# Nanobody variants against a bacterial DUF1284 domain-containing protein

Target sequence: MIYLRGHHLICLHFFTGEGYNKEFVENLHAVIGRVENENVFVIEGADDICKKCPYLINNVCKDEKEIGEMDKTALDSLNLKTMDNISWDEIKEKLPEFFTHWYEYYCIPCTYLKICSKTSLFKSLRKFSS

Starting nanobody (both chains numbered sequentially): QVQLVESGGGLVQAGGTLKLSCAASGSVDFNKNLAWYRQAPGKQRELVASILRTGLTFYADSVKGRFTISKDNAENTLYLRMNSLKPEDTAVYYCKAFLRVDGRPRDYWGQGTQVTVSS

The two are predicted to dock like this:
């Protein structure tokens, strides 16, 4: 079973691992490789990506309050709840329906915008507007 | 069993207007994210417009300024008003809702309604 928190359900579609340490990147690629073949389980708090994050302290993310609010926005946008089980492809197909909002709130101020925005999926999602 | 039923399609001259409707044939709550998709012959199905539970709306670049998505939560009905129609808007239009039935989240699709825009 793969367990992912809210914002990872969105951001991992664009994530390359650039700028992270080797152990984190290895775990990330392992998780990404599995989500193509397994359903994901929605959880609260630290998830399978977080396990190798240098900012995980006593099973809590350093910025958990801010990240937790981002997670809630992601789940609301996807109309998902904790303990839901959904396929990676089904999540990907929903992205165009809300991504403009996500982009304006979270991608624009994100330090990884230049990395994520190079992906073909990210570029295609920018073809929608309010 | 939940079914989404589109209506309002038809043949129209370029520059014309149509209003599509989508209603559920069951006891469902449309206070959710809803969308219109379309599929032209030989093409993949594409998002046309979406409306979020919060009321925010988003449009594909190809239809922005011409199409308006709206919904009526009391009537559980989704709408697409299409103005200034072009031959390239010719497609089958599908209503999509992501609903929870028996606690399971899944996509429900309508059967589609044909829109044909003649030059």
């Amino acid at each position: 079973m793969i367990y992912l928190r809210g914002h990872h359900l969105i951001c991992l579609h664009f994530f390359t691992g650039e700028g992270y340490n080797k152990e984190f990147v290895e775990n990330l690629h392992a998780v990404i490789g599995r989500v193509e073949n397994e359903n994901v389980f929605v959880i609260e708090g630290a998830d399978d990506i977080c396990k190798k994050c240098p900012y995980l302290i006593n099973n809590v993310c350093k910025d958990e309050k801010e990240i937790g609010e981002m997670d809630k926005t992601a789940l609301d946008s996807l109309n998902l709840k904790t303990m839901d089980n959904i396929s990676w492809d089904e999540i990907k197909e929903k992205l165009p329906e809300f991504f403009t909002h996500w982009y304006e709130y979270y991608c624009i101020p994100c330090t990884y915008l230049k990395i994520c925005s190079k992906t073909s999926l990210f570029k295609s999602l920018r073809k929608f507007s309010s | 069993q939940v079914q989404l039923v589109e209506s309002g399609g038809g043949l129209v001259q370029a520059g014309g207007t149509l209003k599509l409707s989508c209603a559920a044939s069951g006891s469902v709550d449309f206070n959710k994210n809803l969308a219109w998709y379309r599929q032209a012959p030989g093409k993949q199905r594409e998002l046309v417009a979406s409306i979020l539970r919060t009321g925010l709306t988003f449009y594909a670049d190809s239809v922005k300024g011409r199409f308006t998505i709206s919904k009526d939560n009391a009537e559980n009905t989704l709408y697409l008003r299409m103005n200034s129609l072009k031959p390239e808007d010719t497609a089958v239009y599908y209503c999509k809702a992501f609903l929870r039935v028996d606690g399971r989240p899944r996509d429900y699709w309508g059967q589609g309604t044909q829109v044909t825009v003649s030059s």

All structures and outcomes below were predicted by a structural model and have not been verified by experiment.

## R53Y/F58Y

The first mutant, R53Y/F58Y, was far less likely to bind, by the model, than the starting design, which remained the incumbent. In the binder's CDR2, R53 had formed a salt bridge with target D76, while F58 lay against target T100, H101, S129 and S130. The changes removed a positive charge and added a hydroxyl to a packed ring. No reliable pose emerged, and either could have been responsible.

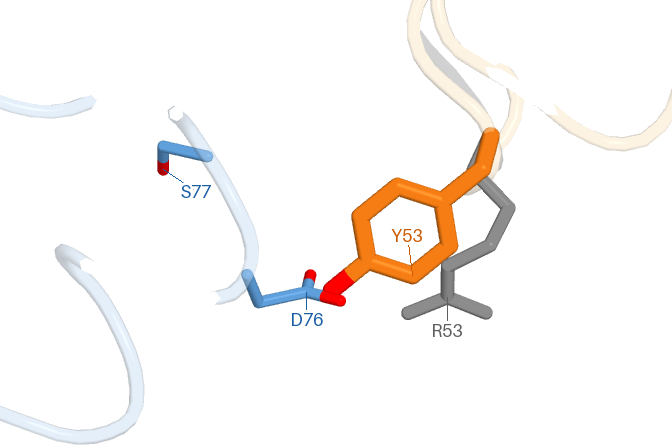
R53Y overlaid on the earlier pose near target D76 and S77, with the old side chain gray, the new one orange and target residues blue. Here and below, any dashes link polar atoms that lie close in one sampled model; a bond that most other predictions lack is treated as absent in the text.

## Y59R/F98W

Y59R/F98W was predicted to boost binding greatly and became the incumbent. In CDR2, R59 kept the tyrosine's backbone-to-backbone hydrogen bond with target S129, although binder K64 lost its hydrogen bonds to target S129 and S130. In CDR3, F98 had touched target N79, L80, I86 and K94, with a backbone hydrogen bond to N79; the larger tryptophan rested on N79 and K94. These contacts did not explain the gain or show which change produced it.

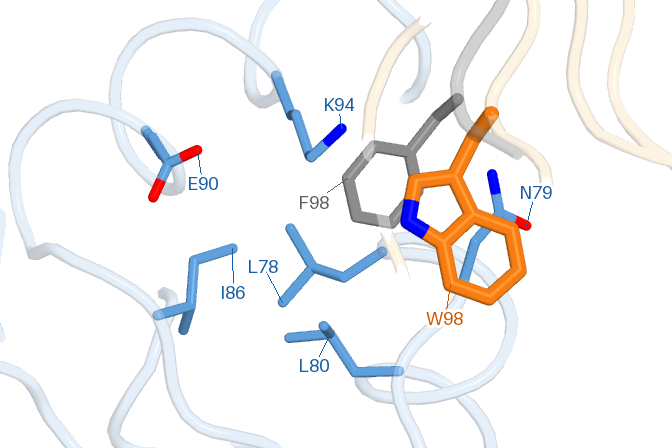
F98W among target L78, N79, L80, I86, E90 and K94.

## W98R

With W98R, the modelled interaction became much weaker. The binder's indole had covered target N79 and K94, whereas the arginine mutant could not be placed with confidence. A flexible, positive side chain was probably a poor substitute for a broad aromatic face, especially beside a target lysine.

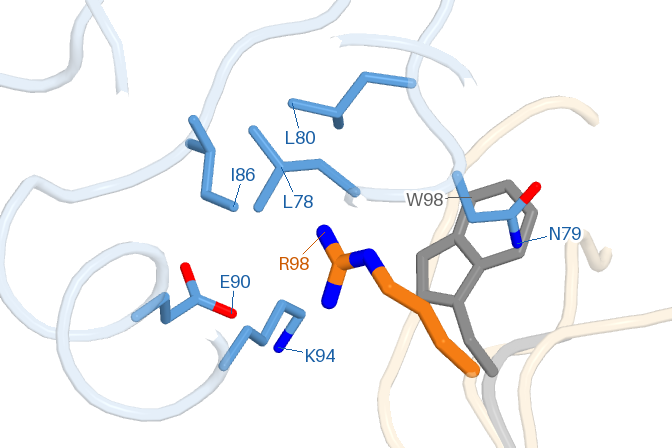
W98R beside target N79, L80, I86 and K94.

## R53S/R59Y

The pair R53S/R59Y was computed to be unfavorable and was not kept. Binder R53 by then only grazed target D76, and serine made no lasting contact. Restoring Y59 preserved the backbone bond to target S129, and binder K64 regained its hydrogen bond to the backbone of target S130. With so little altered at the interface, the cause remained unclear.

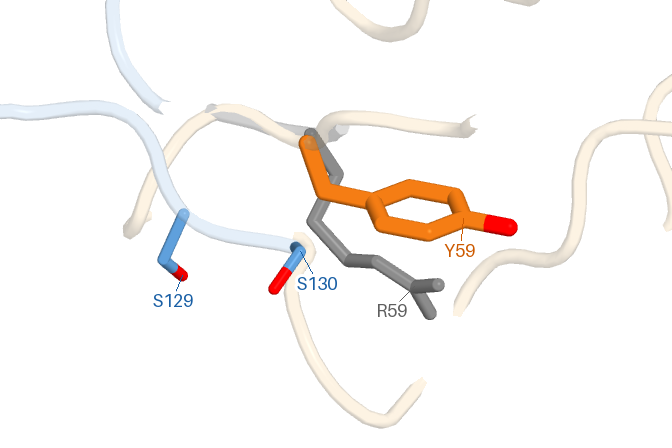
R59Y near target S129 and S130.

## R59Y/W98Y

R59Y/W98Y was predicted to weaken binding, so R59 and W98 stayed. Binder Y98 touched target L78 as well as N79 and K94, and made a backbone hydrogen bond to N79. Binder Y59 held the backbone bond to target S129, while K64 recovered its hydrogen bonds to target S129 and S130. Added contacts thus did not guarantee a better prediction. Both mutants restoring Y59 had fared worse, suggesting some value in arginine, but each carried a second change.

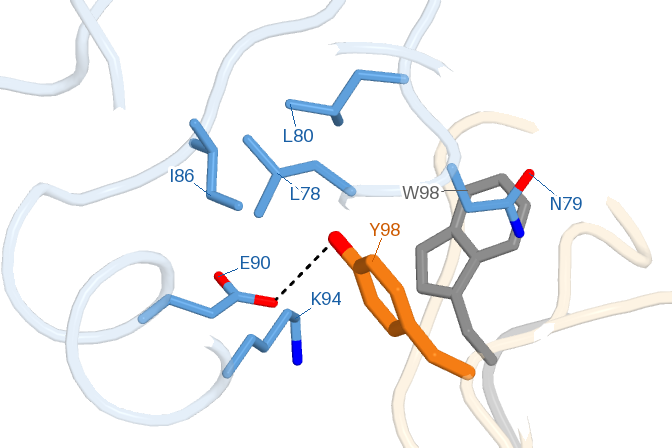
W98Y among target L78, N79, L80, I86 and K94.

## K32N

The modelled interaction grew stronger with K32N, which was carried forward in the new incumbent. The CDR1 lysine had made no persistent contact, whereas asparagine hydrogen-bonded to target N79. Binder R53 also gained a hydrogen bond to N79. A short amide, able to both donate and accept hydrogen bonds, apparently suited this target loop better than a long, mobile lysine.

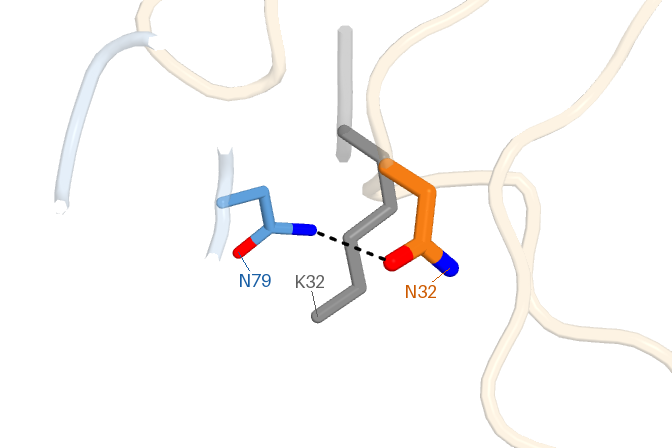
K32N next to target N79.

## R100Y

R100Y made the nanobody much less likely to bind, by the model. In CDR3, R100 had formed a salt bridge with target D84 and lain along target K81, despite their like charges. The tyrosine mutant had no dependable pose, suggesting that the pairing with D84 was worth more than any relief from repulsion by K81.

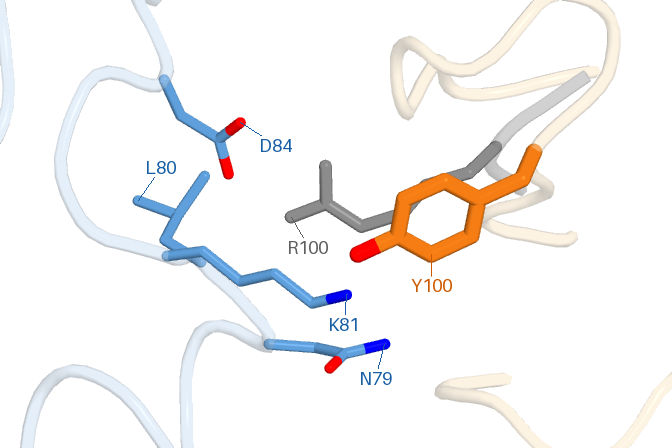
R100Y overlaid on the earlier pose near target N79, L80, K81 and D84.

## L56M

Predicted binding was essentially unchanged by L56M, and the incumbent kept its leucine. Both side chains at this CDR2 position rested against target H101, and an added contact between binder F58 and target E97 brought no clear benefit. The site seemed to accept either of these similarly sized nonpolar residues.

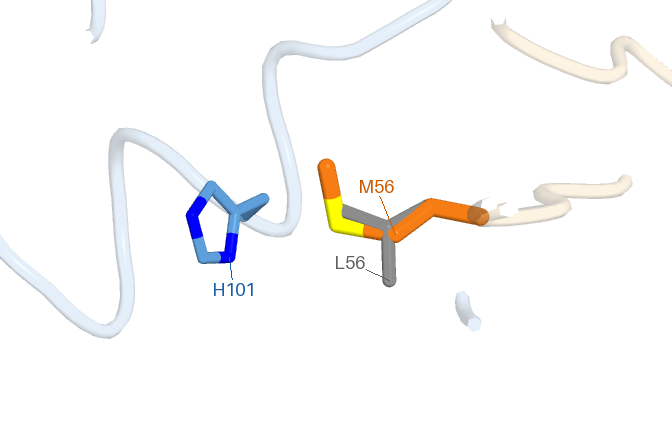
L56M beside target H101.

## N33G

N33G was predicted to diminish binding sharply. The CDR1 asparagine had hydrogen-bonded to the backbone of target S77, while glycine merely brushed target N79. Binder R53 and W98 also lost their hydrogen bonds to N79. New packing of binder N32 on target N79 and binder P105 on target L80 did not compensate, and binder D107 came near the like-charged target E93. N33 therefore probably helped organize the surrounding polar network, which a flexible glycine could not do.

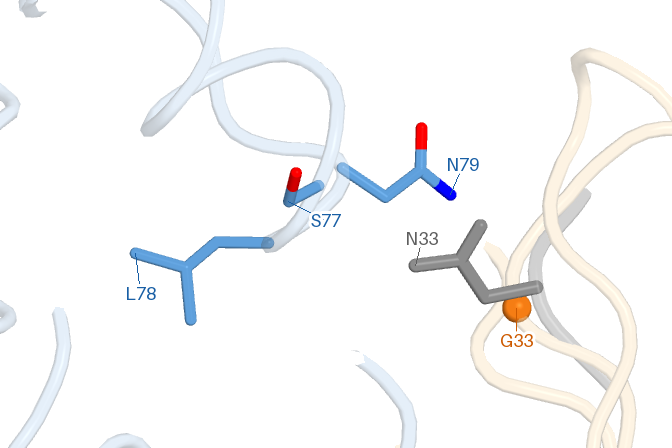
N33G near target S77, L78 and N79.

## K96D/R100M

K96D/R100M was computed to be highly unfavorable, and no convincing complex was obtained. These CDR3 changes removed the partners for salt bridges from binder K96 to target E97 and from binder R100 to target D84. Aspartate might have complemented the nearby target K94, but it would also have faced the negative E97, while methionine offered D84 no charge. Their separate costs could not be resolved.

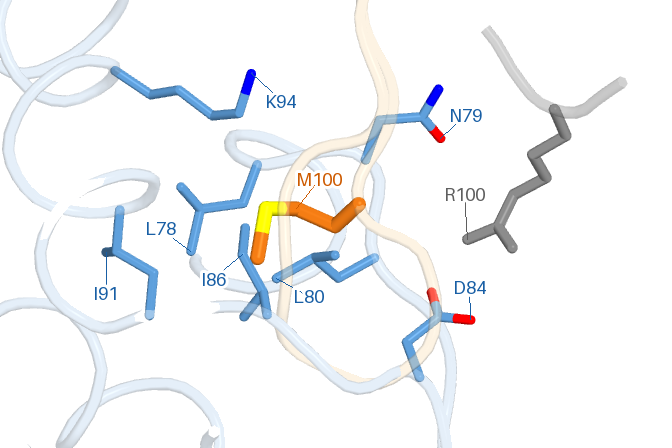
R100M overlaid on the earlier pose near target N79, L80, D84 and I86.

## L52R

Under L52R, the modelled interaction weakened greatly. The CDR2 leucine had packed against target F98. The mutant adopted a different pose, in which arginine formed a salt bridge with target E66, hydrogen-bonded to the backbone of target Y105 and leaned on target Y106. The original nonpolar site probably could not accommodate the long, charged side chain, and the new contacts did not make up for it.

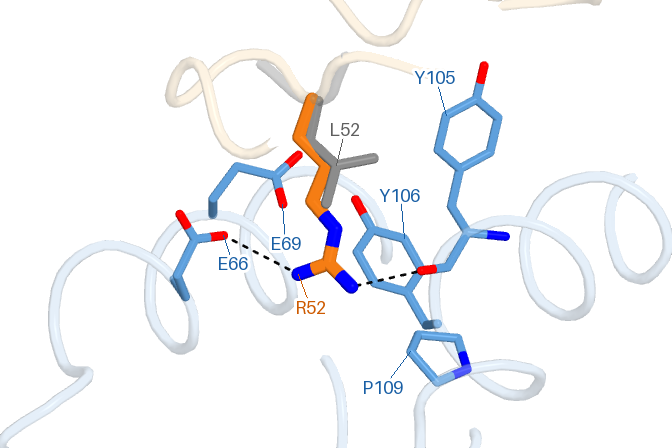
L52R with target E66, E69, Y105, Y106 and P109, the old binder overlaid on the mutant's pose.

## S50R/R59P

S50R/R59P was predicted to weaken binding severely and gave no trustworthy pose. In CDR2, the small S50 had sat against target E97 and hydrogen-bonded to its backbone, so arginine may have been too bulky despite its complementary charge. Proline lacks an amide hydrogen and restricts the main chain, which could have disrupted the pairing of binder position 59 with target S129. Either change might have sufficed.

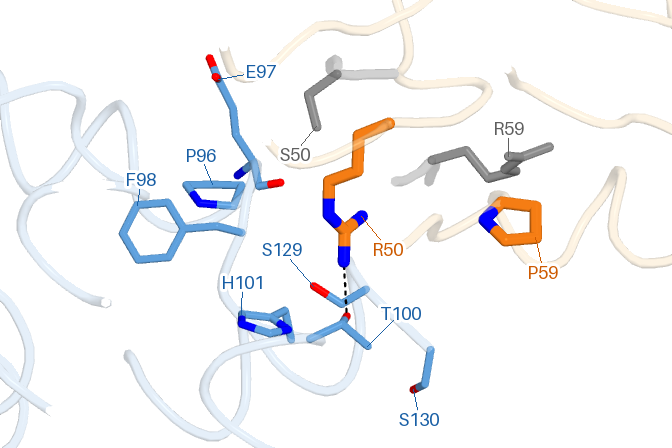
S50R/R59P near target E97, F98, S129 and S130.

## N33L/A35K

By the model, N33L/A35K was far less likely to bind, and its position on the target was uncertain. Leucine could not reproduce the hydrogen bond from binder N33 to the backbone of target S77. Also in CDR1, A35 had only lightly touched target E97, and lysine may have crowded a site already served by binder Y37, S50 and K96. The result agreed with N33G but did not isolate either change.

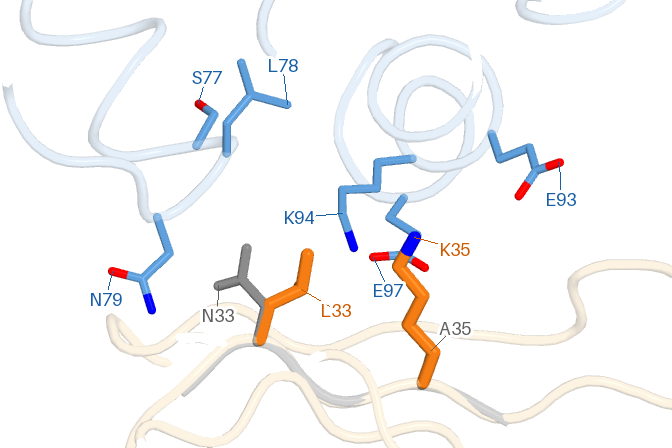
N33L/A35K overlaid on the earlier pose near target S77, N79, K94 and E97.

## S50H/F58D

The combination S50H/F58D was computed to be strongly unfavorable, with no well-defined pose. Histidine put a ring where binder S50 had fitted against target E97 and bonded to its backbone. Aspartate put a charge where binder F58 had packed against target F98, T100, H101 and S130. Crowding and lost nonpolar packing were both plausible causes.

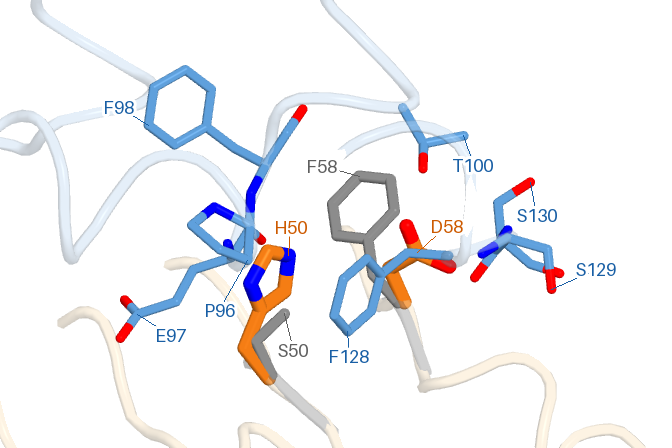
S50H/F58D overlaid on the earlier pose near target E97, F98, T100 and S130.

## L52E

L52E was predicted to diminish binding. Where the binder's leucine had packed on target F98, glutamate only skimmed target S77 and F98. Binder R53 lost its hydrogen bond to target N79, and W98 lost both its bond and its packing there. New contacts from binder R104 to target D84 and binder P105 to target L80 did not offset this. Since both charges had now fared worse than leucine, position 52 appeared to need a nonpolar side chain.

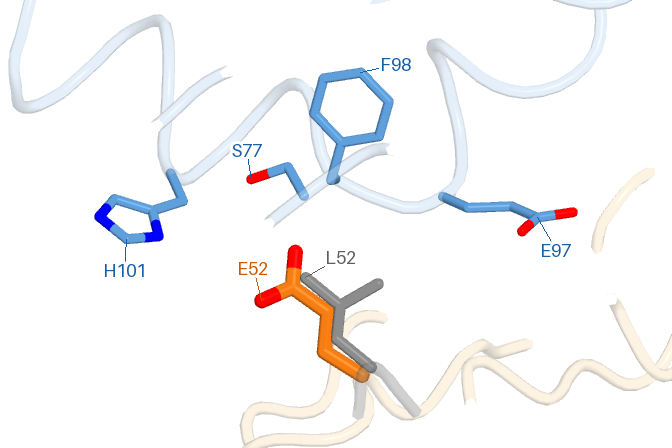
L52E near target S77, E97, F98 and H101.

## F58I

F58I left the modelled interaction about as strong as before and was not adopted. The binder's isoleucine retained the packing on target F98, T100 and H101, exchanging contact with target S130 for F128. Nonpolar bulk therefore seemed sufficient here, without an aromatic ring.

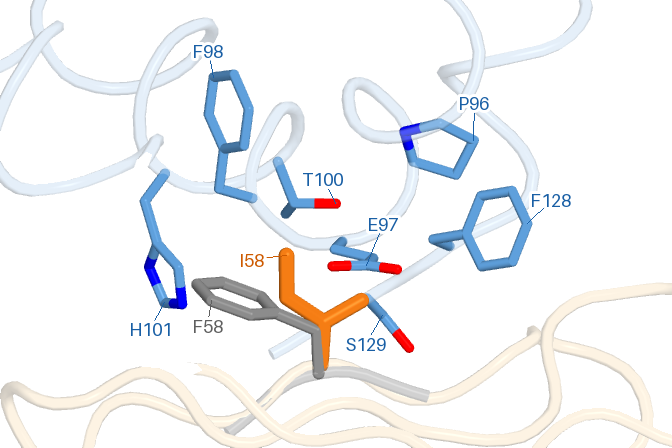
F58I among target F98, T100, H101 and F128.

## L56R/R100S

For L56R/R100S, the modelled interaction was much weaker. The nanobody shifted to another pose, with R56 against target E66 where L56 had touched H101. Binder S100 made no stable contact, giving up the arginine's salt bridge with target D84. Every replacement of R100 had accompanied a large predicted loss, although here L56R could also have contributed.

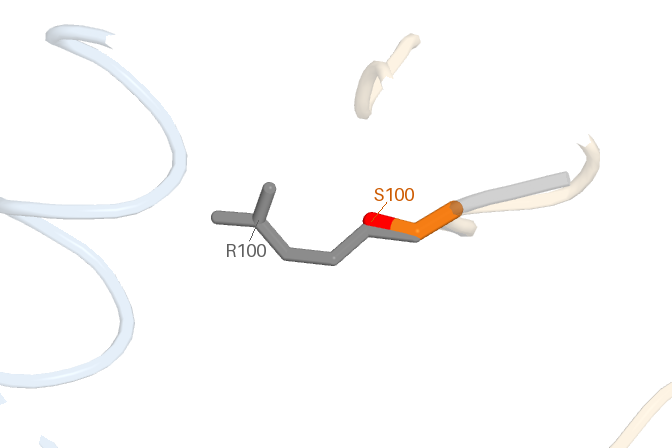
R100S with the old binder overlaid on the mutant's pose and no target residue near enough to draw.

## K32N/Y59R/F98W

The best design overall carried K32N/Y59R/F98W. Its interface was modelled with confidence, and it was predicted to bind far more strongly than the starting nanobody.

Final sequence: QVQLVESGGGLVQAGGTLKLSCAASGSVDFNNNLAWYRQAPGKQRELVASILRTGLTFRADSVKGRFTISKDNAENTLYLRMNSLKPEDTAVYYCKAWLRVDGRPRDYWGQGTQVTVSS

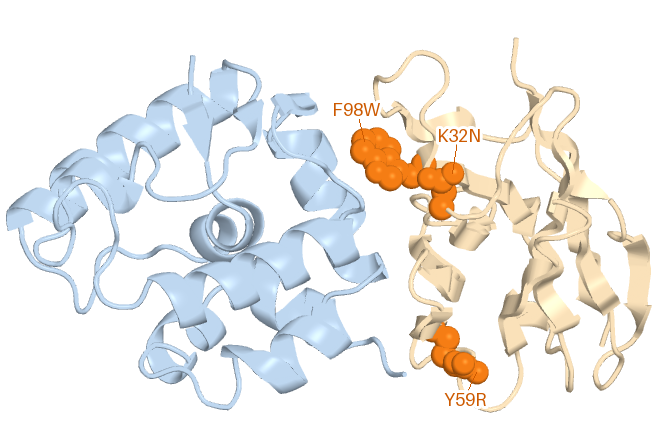
The final complex, with the target pale blue, the binder pale orange and the side chains at K32N/Y59R/F98W as orange spheres.

## What the predictions favored

Around target S77 to N79, the predictions favored short amides at binder positions 32 and 33, alongside hydrogen bonds from binder R53 and W98. The tryptophan also covered target N79, I86 and K94, although its advantage over phenylalanine was never separated from Y59R. Binder R100 supplied a positive partner for target D84, and salt bridges from binder K96 to target E97 and from D107 to target K94 persisted.

Near target F98 and H101, the model favored nonpolar side chains: leucine at binder position 52, leucine or methionine at 56, and phenylalanine or isoleucine at 58. Binder R59 and D61 paired through their backbones with target S129 and K127, while framework L47 and A60 covered target F128.

The clearest changes to avoid were either charge at binder position 52, glycine at 33, arginine at 98 and loss of R100. Larger residues at 35 or 50, charges at 56 or 58, proline at 59 and aspartate at 96 were also predicted to be unfavorable, but only in paired changes that left their individual effects uncertain.